# A nanobody against a bacterial nucleotidyltransferase

Target, a bacterial nucleotidyltransferase: MQTGLKNKIINIFEFTNEVNFNSFSKNRILQFAVIKNFEIIGEAANFLTNEFKEKYDEVNWRDIIGFRHVLVHGYYQINNEIVWKTIESDLLPLKNKVLALISDFE

Starting nanobody, numbered sequentially along the chain: QVQLQESGGGLVQAGGSLRLSCAASGTSISNYPMGWYRQAPGKEREFVATIGLLGSTNYADSVKGRFTISRDNAKNTVYLQMNSLKPEDTAVYYCAVELGLDPDYDYWGQGTQVTVSS

The two are predicted to dock like this:
């Protein structure tokens, strides 16, 4: 579950490598690929136990799960800008926290 | 329809603390990034802090380590905890709902005055 979460975060970074918002906003296949990976991230977080989420509470699990619901309802143009803002400002801190969490299991 | 009401400002001595609140109505703050900005007299409005939809926070260099943004989705309210206040923090503080990449389209509150005396 935690490894699947990491892999989906990495996919988003790989898909958006050397991409700017203008290119992203014109590429519906890329948009769907990014949105699908965010949906899976939210699903993975939703299935983690409360005990696990309490142990690693520096990860904002409720916000990650809630973002999935925004994505499901938000296929409008404004939501693409919010998706992009989230990649730019939220996703790297989340990746780092998830990597630290996975290394703690070794 | 979207309304933002800031509160918690006031006069405080340097080194003191204040907690600003931003109560939102007409929208759910869980759907948007939220931010705090400030404007001192005669200056342009400047970024202070944001909290993203995945919960990551970003701060202006001038406030890092002293200010903390948080949100309570159940109360539809965003907070700015301001510690170790300095006279340079004196400004009107505004809450914003960030709708996209261009801040000209964001929703803004009316502001709350923070005055830090030396």
């Amino acid at each position: 579950m935690q490894t699947g979460l990491k892999n989906k975060i990495i996919n988003i970074f790989e898909f958006t490598n050397e991409v700017n918002f203008n290119s992203f906003s014109k590429n519906r296949i890329l948009q769907f690929a990014v949105i699908k990976n965010f949906e899976i991230i939210g699903e993975a977080a939703n299935f983690l136990t409360n005990e696990f989420k309490e142990k690693y509470d520096e990860v904002n699990w409720r916000d990650i799960i809630g973002f999935r619901h925004v994505l499901v309802h938000g296929y409008y143009q404004i939501n693409n800008e919010i998706v992009w803002k989230t990649i730019e400002s939220d996703l790297l801190p989340l990746k780092n926290k998830v990597l630290a969490l996975i290394s703690d299991f070794e | 329809q979207v309304q933002l009401q800031e509160s918690g400002g006031g006069l405080v001595q340097a080194g003191g603390s204040l907690r600003l609140s931003c109560a939102a109505s007409g929208t759910s703050i869980s759907n948007y990034p939220m931010g705090w900005y400030r404007q001192a007299p005669g200056k342009e409005r400047e970024f202070v802090a944001t909290i993203g939809l995945l919960g990551s926070t970003n701060y202006a260099d001038s406030v890092k380590g002293r200010f903390t943004i948080s949100r309570d989705n159940a109360k539809n309210t965003v907070y700015l905890q301001m510690n170790s206040l300095k006279p340079e923090d004196t400004a009107v503080y505004y809450c914003a709902v960030e709708l996209g990449l261009d801040p000209d389209y964001d929703y803004w509150g009316q502001g709350t005055q923070v005055t830090v005396s030396s």

All structures and binding effects described here were predicted by computation, and none was measured.

## CDR2 and its neighboring loops

Variant 1 introduced p.Gly52Tyr and p.Leu99Met into the nanobody and scored above the starting design. Gly52 had only grazed target Asp90, whereas Tyr52 rested against target Ser89, plausibly covering more helix surface. Met99 lightly touched target Asn79 and Ile82, and binder Leu53 gained contact with Ile82. With both mutations, this became the reference, the best design so far.

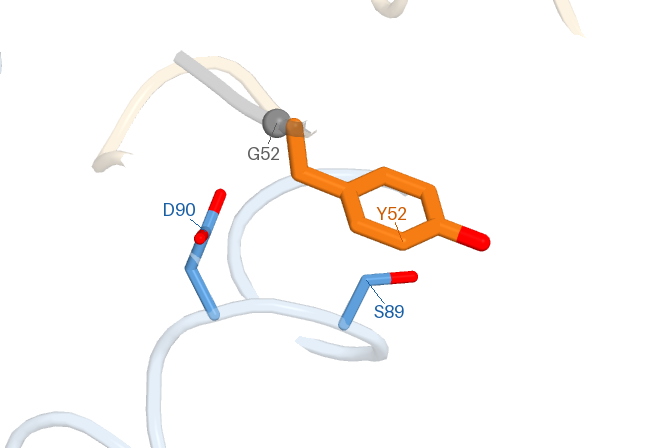
The p.Gly52Tyr mutation beside target Ser89 and Asp90, with the old side chain gray, the new one orange and target residues blue. Dashes in these pictures mark polar contacts in a single prediction; the text follows the consensus of the predictions, so the two can differ.

In variant 2, p.Leu54Ala and p.Glu98Thr sharply lowered predicted affinity, leaving no reliable bound structure. Leu54 had nestled among target Ile64, Phe67, Thr86 and Asp90, while Glu98 formed a salt bridge with target Lys85. Removing either the hydrophobic bulk or the charge could explain the loss.

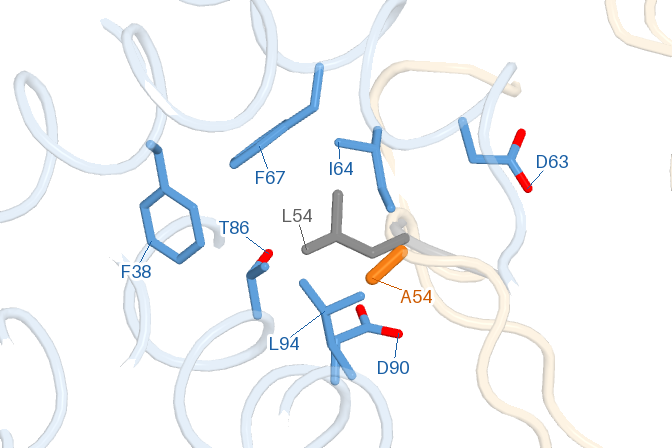
The p.Leu54Ala mutation, overlaid on the reference pose, near target Ile64, Phe67 and Thr86.

Variant 3, p.Ser30Met with p.Leu54Met, was predicted to strengthen binding. Ser30 had lacked a steady partner, but Met30 lay against target Gly66, His69 and Val70. Met54 kept leucine's contacts, including a backbone hydrogen bond to target Asp90, and also reached target Phe38. Both flexible side chains probably buried more nonpolar surface, and both entered the new reference.

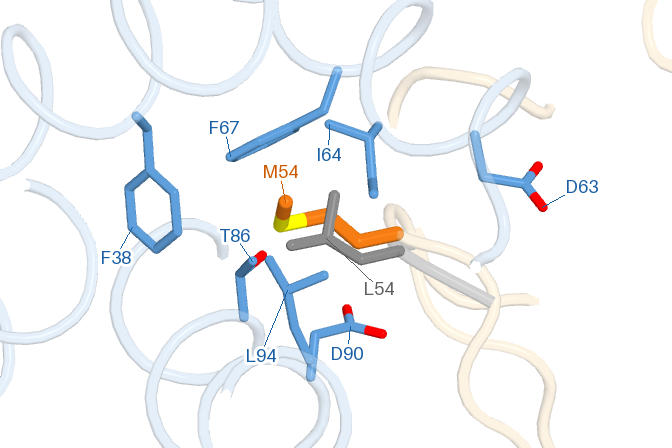
The p.Leu54Met mutation among target Phe38, Ile64, Phe67 and Thr86.

Combining p.Gly55Ala and p.Glu98Leu in variant 4 was predicted to destabilize the complex severely, and its pose was uncertain. Gly55 had hydrogen-bonded to target Asp90 through its backbone, which a methyl group might distort. Leucine at 98 could not replace the charge pairing with target Lys85.

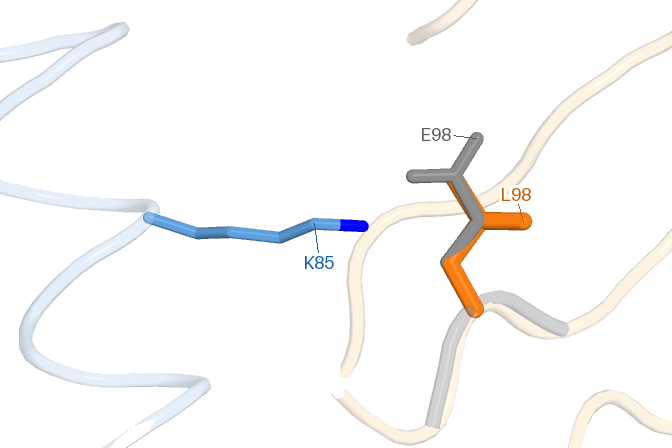
The p.Glu98Leu mutation, overlaid on the reference pose, beside target Lys85.

## CDR3 and the contacts on either side

Variant 5 carried p.Ser56Gly and p.Leu101Thr and scored far below the reference, without a dependable pose. Ser56 had hydrogen-bonded to target Asp90 and the Ser89 backbone, and Leu101 had leaned on target Phe21, Glu81, Trp84 and Lys85. Glycine lacks the hydroxyl, and the shorter, polar threonine probably suited that aromatic patch poorly.

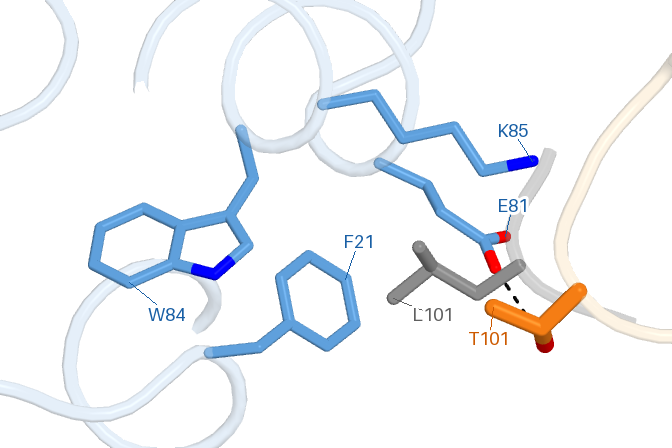
The p.Leu101Thr mutation beside target Phe21, Glu81, Trp84 and Lys85.

Predicted affinity fell steeply in variant 6, with p.Asn31Leu and p.Pro33Leu. The leucines pressed on target Val70 and Lys85, respectively, firming up faint contacts. However, binder Tyr32 left target Ile82, Gly100 lost its hydrogen bond to target Lys85, and Leu101 left target Trp84. Extra bulk, or the loss of proline's rigidity, may have displaced neighboring residues.

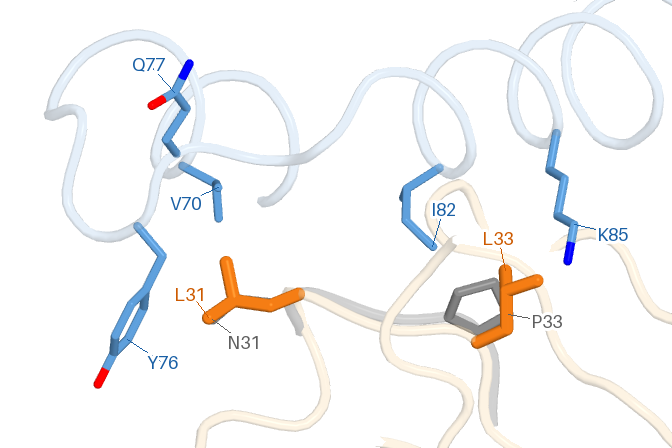
The p.Asn31Leu and p.Pro33Leu mutations near target Val70, Ile82 and Lys85.

Variant 7 paired p.Ser56Gly with p.Leu101Arg and was predicted to diminish binding greatly. No clear pose emerged. Arginine would bring a positive charge to leucine's site near target Phe21, Trp84 and Lys85, but the serine hydroxyl was missing again, so position 101 could not be blamed alone.

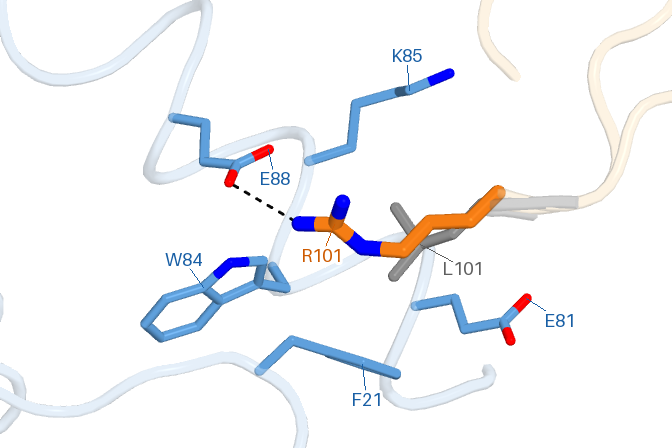
The p.Leu101Arg mutation near target Phe21, Trp84, Lys85 and Glu88.

With p.Gly100Gln and p.Asp102Asn, variant 8 scored well below the reference. Gln100 merely brushed target Glu81, losing glycine's backbone bond to target Lys85, and Asn102 lost aspartate's faint touch on Glu81. The binder's Glu98 salt bridge and Leu101 backbone bond also disappeared, suggesting that CDR3 had shifted. A new hydrogen bond from binder Gly55 to target Asn60 did not compensate.

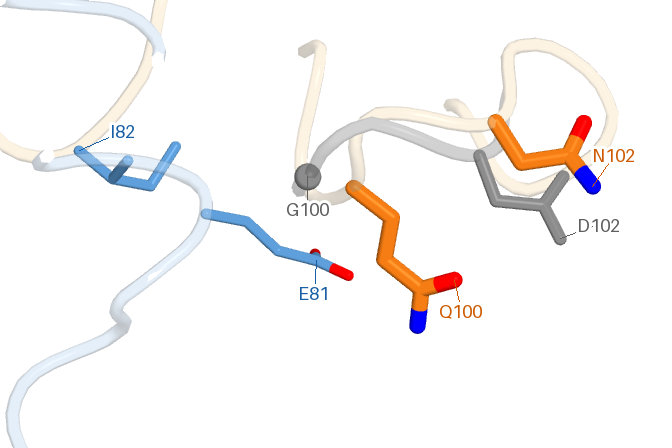
The p.Gly100Gln and p.Asp102Asn mutations near target Glu81 and Ile82.

## The helical face from Phe67 to Ser89

Variant 9, p.Leu53Met plus p.Gly55Phe, was predicted to weaken binding drastically and could not be placed reliably. Leu53 had contacted target Phe67 and Ile82, and both original residues had made backbone bonds to target Asp90. Methionine resembles leucine in size and character, so a ring replacing glycine seemed the likelier disturbance.

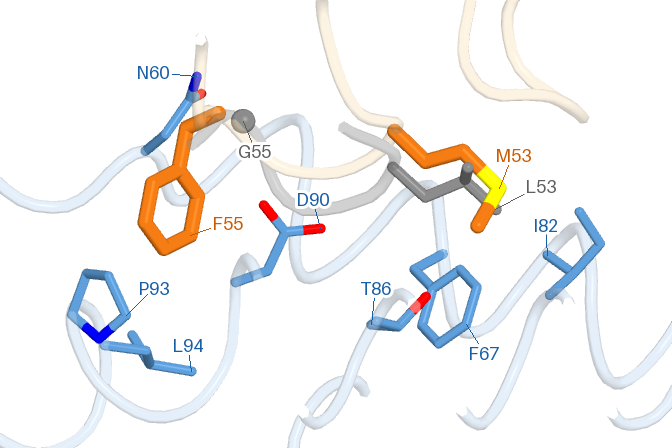
The p.Leu53Met and p.Gly55Phe mutations near target Asn60, Phe67, Ile82 and Asp90.

In variant 10, p.Tyr52Ala and p.Leu101Tyr caused a large drop in predicted affinity. Ala52 only skimmed target Ser89, where tyrosine had rested, and Asp90. Tyr101 gained a hydrogen bond to target Glu88 but gave up leucine's contact with target Trp84 and backbone bond to target Glu81. The new polar contact apparently could not repay these losses.

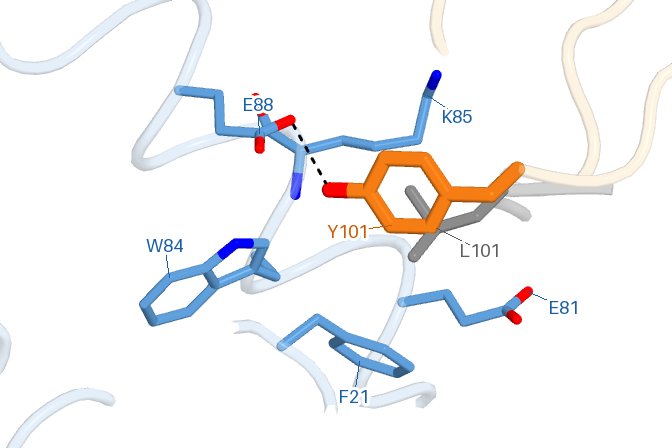
The p.Leu101Tyr mutation among target Phe21, Glu81, Trp84, Lys85 and Glu88.

The p.Asn31Ala and p.Met54Val mutations of variant 11 were predicted to destabilize the complex heavily, leaving its arrangement unresolved. Asn31 had been marginal, just touching target Val70 and Ile82. Suspicion therefore fell on valine, probably too short to fill methionine's site by target Phe38, Ile64 and Phe67.

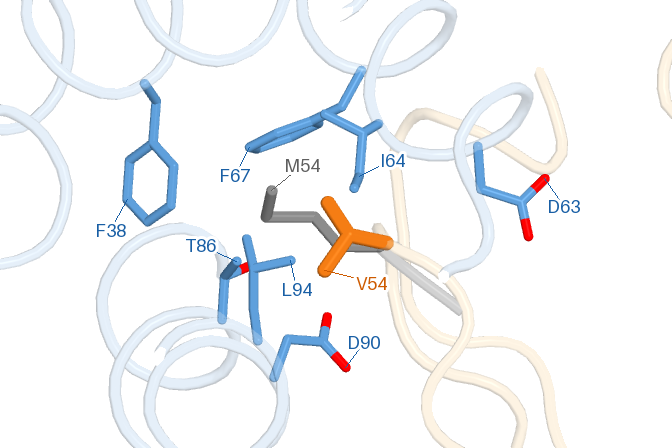
The p.Met54Val mutation near target Phe38, Ile64 and Phe67.

Variant 12 restored two starting residues through p.Met30Ser and p.Tyr52Gly, and it scored far below the reference. Methionine's contacts with target Gly66, His69 and Val70 shrank to a graze of Val70, and the contact with target Ser89 at position 52 vanished. Added hydrogen bonds from binder Gly55 and Ser56 did not make up for this. The two large side chains thus mattered, though their separate shares remained unknown.

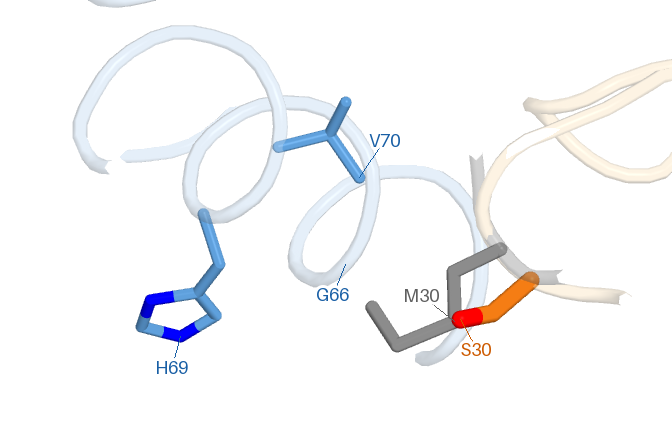
The p.Met30Ser mutation beside target Gly66, His69 and Val70.

## The CDR2 turn around target Asp90

Variant 13, with p.Leu53Gly and p.Ser56Asn, was predicted to weaken binding markedly and gave no trustworthy pose. Glycine removed the side chain that had contacted target Phe67 and Ile82. Asparagine, although polar, may not have reproduced serine's hydrogen bonds to target Ser89 and Asp90.

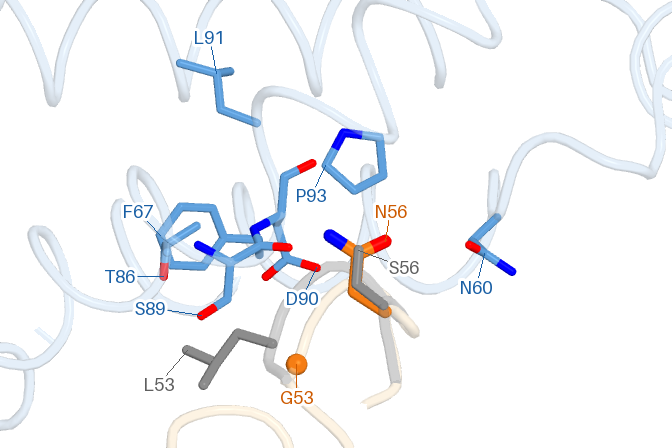
The p.Leu53Gly and p.Ser56Asn mutations, overlaid on the reference pose, near target Phe67, Ser89 and Asp90.

Predicted affinity plunged with p.Met54Leu and p.Gly55Leu in variant 14, whose binding mode was unclear. Leucine at 54 had worked in the starting design, although without reaching target Phe38. That pointed toward Leu55, which may have strained the backbone facing target Asp90.

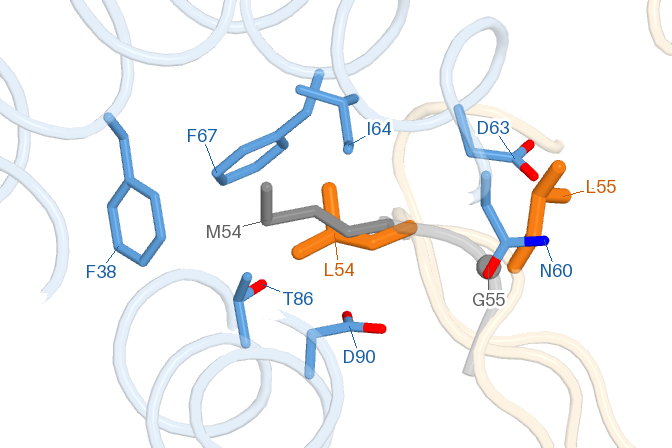
The p.Met54Leu and p.Gly55Leu mutations, overlaid on the reference pose, near target Phe38, Asn60 and Asp90.

Variant 15 combined p.Leu53Ile with p.Gly55Leu and also scored far below the reference, with no settled pose. Isoleucine branches close to the backbone and might fit less well against target Phe67 and Ile82, but the repeated loss of Gly55 prevented a separate judgment.

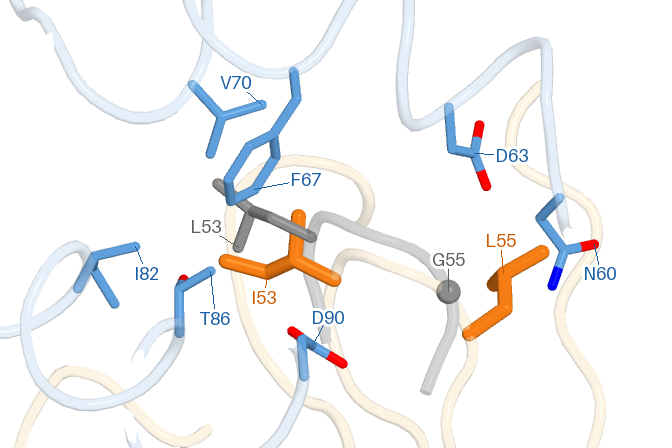
The p.Leu53Ile and p.Gly55Leu mutations near target Phe67, Ile82 and Asp90.

In variant 16, p.Leu53Phe and p.Ser56Val were predicted to diminish binding severely, again without a credible pose. A rigid ring may have crowded leucine's place against target Phe67 and Ile82, while valine had no side-chain hydrogen bond to offer target Ser89 or Asp90.

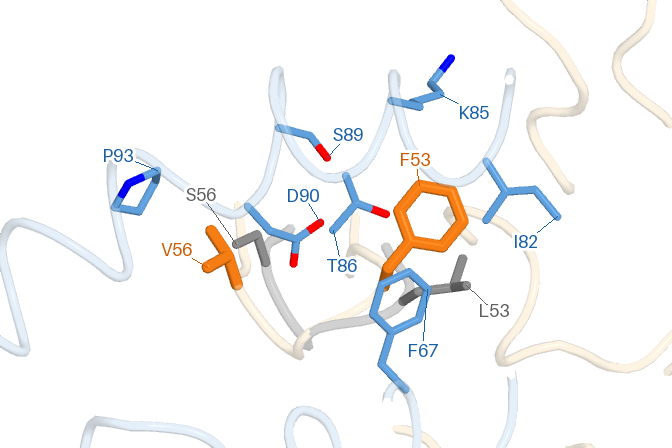
The p.Leu53Phe and p.Ser56Val mutations near target Phe67, Ile82, Ser89 and Asp90.

Variant 17, carrying p.Tyr32His and p.Gly55Asn, scored much lower than the reference. Asn55 kept the backbone bond to target Asp90, touched target Asn60 and hydrogen-bonded to target Asp63. His32, however, lost tyrosine's contact with target Ile82, although binder Pro33 picked it up. Binder Gly100 and Leu101 also lost their respective contacts with target Lys85 and Trp84, so the damage may have arisen outside CDR2.

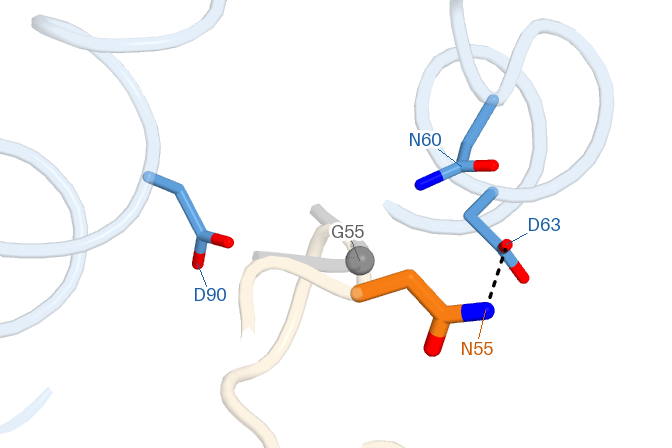
The p.Gly55Asn mutation beside target Asn60, Asp63 and Asp90.

Variant 18 joined p.Leu53Met to p.Ser56Glu and was predicted to boost binding. Met53 kept leucine's contacts and added target Val70. Glu56 surrendered serine's side-chain hydrogen bonding but kept the backbone bond to target Asp90. It also hydrogen-bonded to target Asn60, lay against Pro93 and formed a salt bridge with Lys97, presumably through its greater reach and negative charge. Both mutations were kept, and the tolerance of Met53 further implicated Phe55 in variant 9.

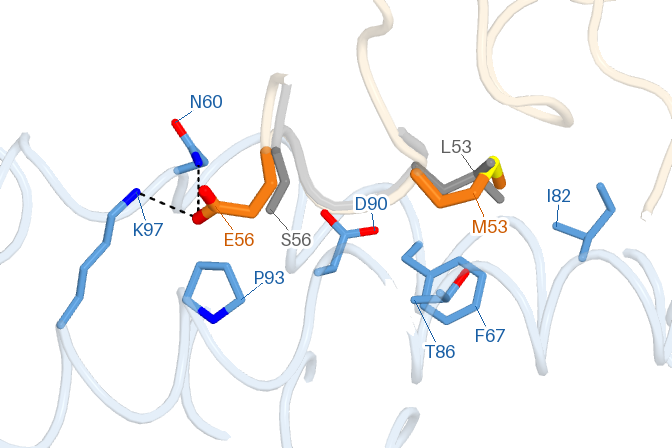
The p.Leu53Met and p.Ser56Glu mutations near target Asn60, Phe67, Asp90, Pro93 and Lys97.

## The whole interface

Variant 18 was the best overall, scoring far above the start with a confidently modelled interface. It carried p.Ser30Met, p.Gly52Tyr, p.Leu53Met, p.Leu54Met, p.Ser56Glu and p.Leu99Met.

Final nanobody: QVQLQESGGGLVQAGGSLRLSCAASGTSIMNYPMGWYRQAPGKEREFVATIYMMGETNYADSVKGRFTISRDNAKNTVYLQMNSLKPEDTAVYYCAVEMGLDPDYDYWGQGTQVTVSS

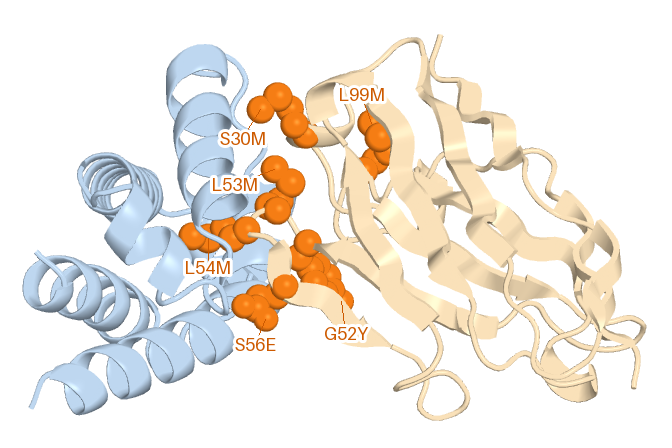
The final complex, with the target pale blue, the nanobody pale orange and side chains that differ from the start as orange spheres.

Because mutations came in pairs, preferences at single positions remained inferences. The predictions favored long, flexible hydrophobic side chains at binder positions 53 and 54, against target Phe38, Ile64, Phe67, Val70 and Ile82, with the backbone of binder residues 53 to 56 bonded to target Asp90. Around this core, they favored binder Met30 on target His69 and Val70, Tyr32 and Pro33 on target Ile82, Tyr52 on target Ser89, and Leu101 on target Phe21 and Trp84.

The favored design also paired opposite charges: binder Glu56 with target Lys97, binder Glu98 with target Lys85, and the binder's framework Arg71 with target Asp63. The predictions argued against shortening the hydrophobic anchors, neutralizing binder Glu98, or replacing binder Gly55 or Gly100, and against gaining a local contact at the cost of CDR3's hold on target Glu81, Trp84 and Lys85.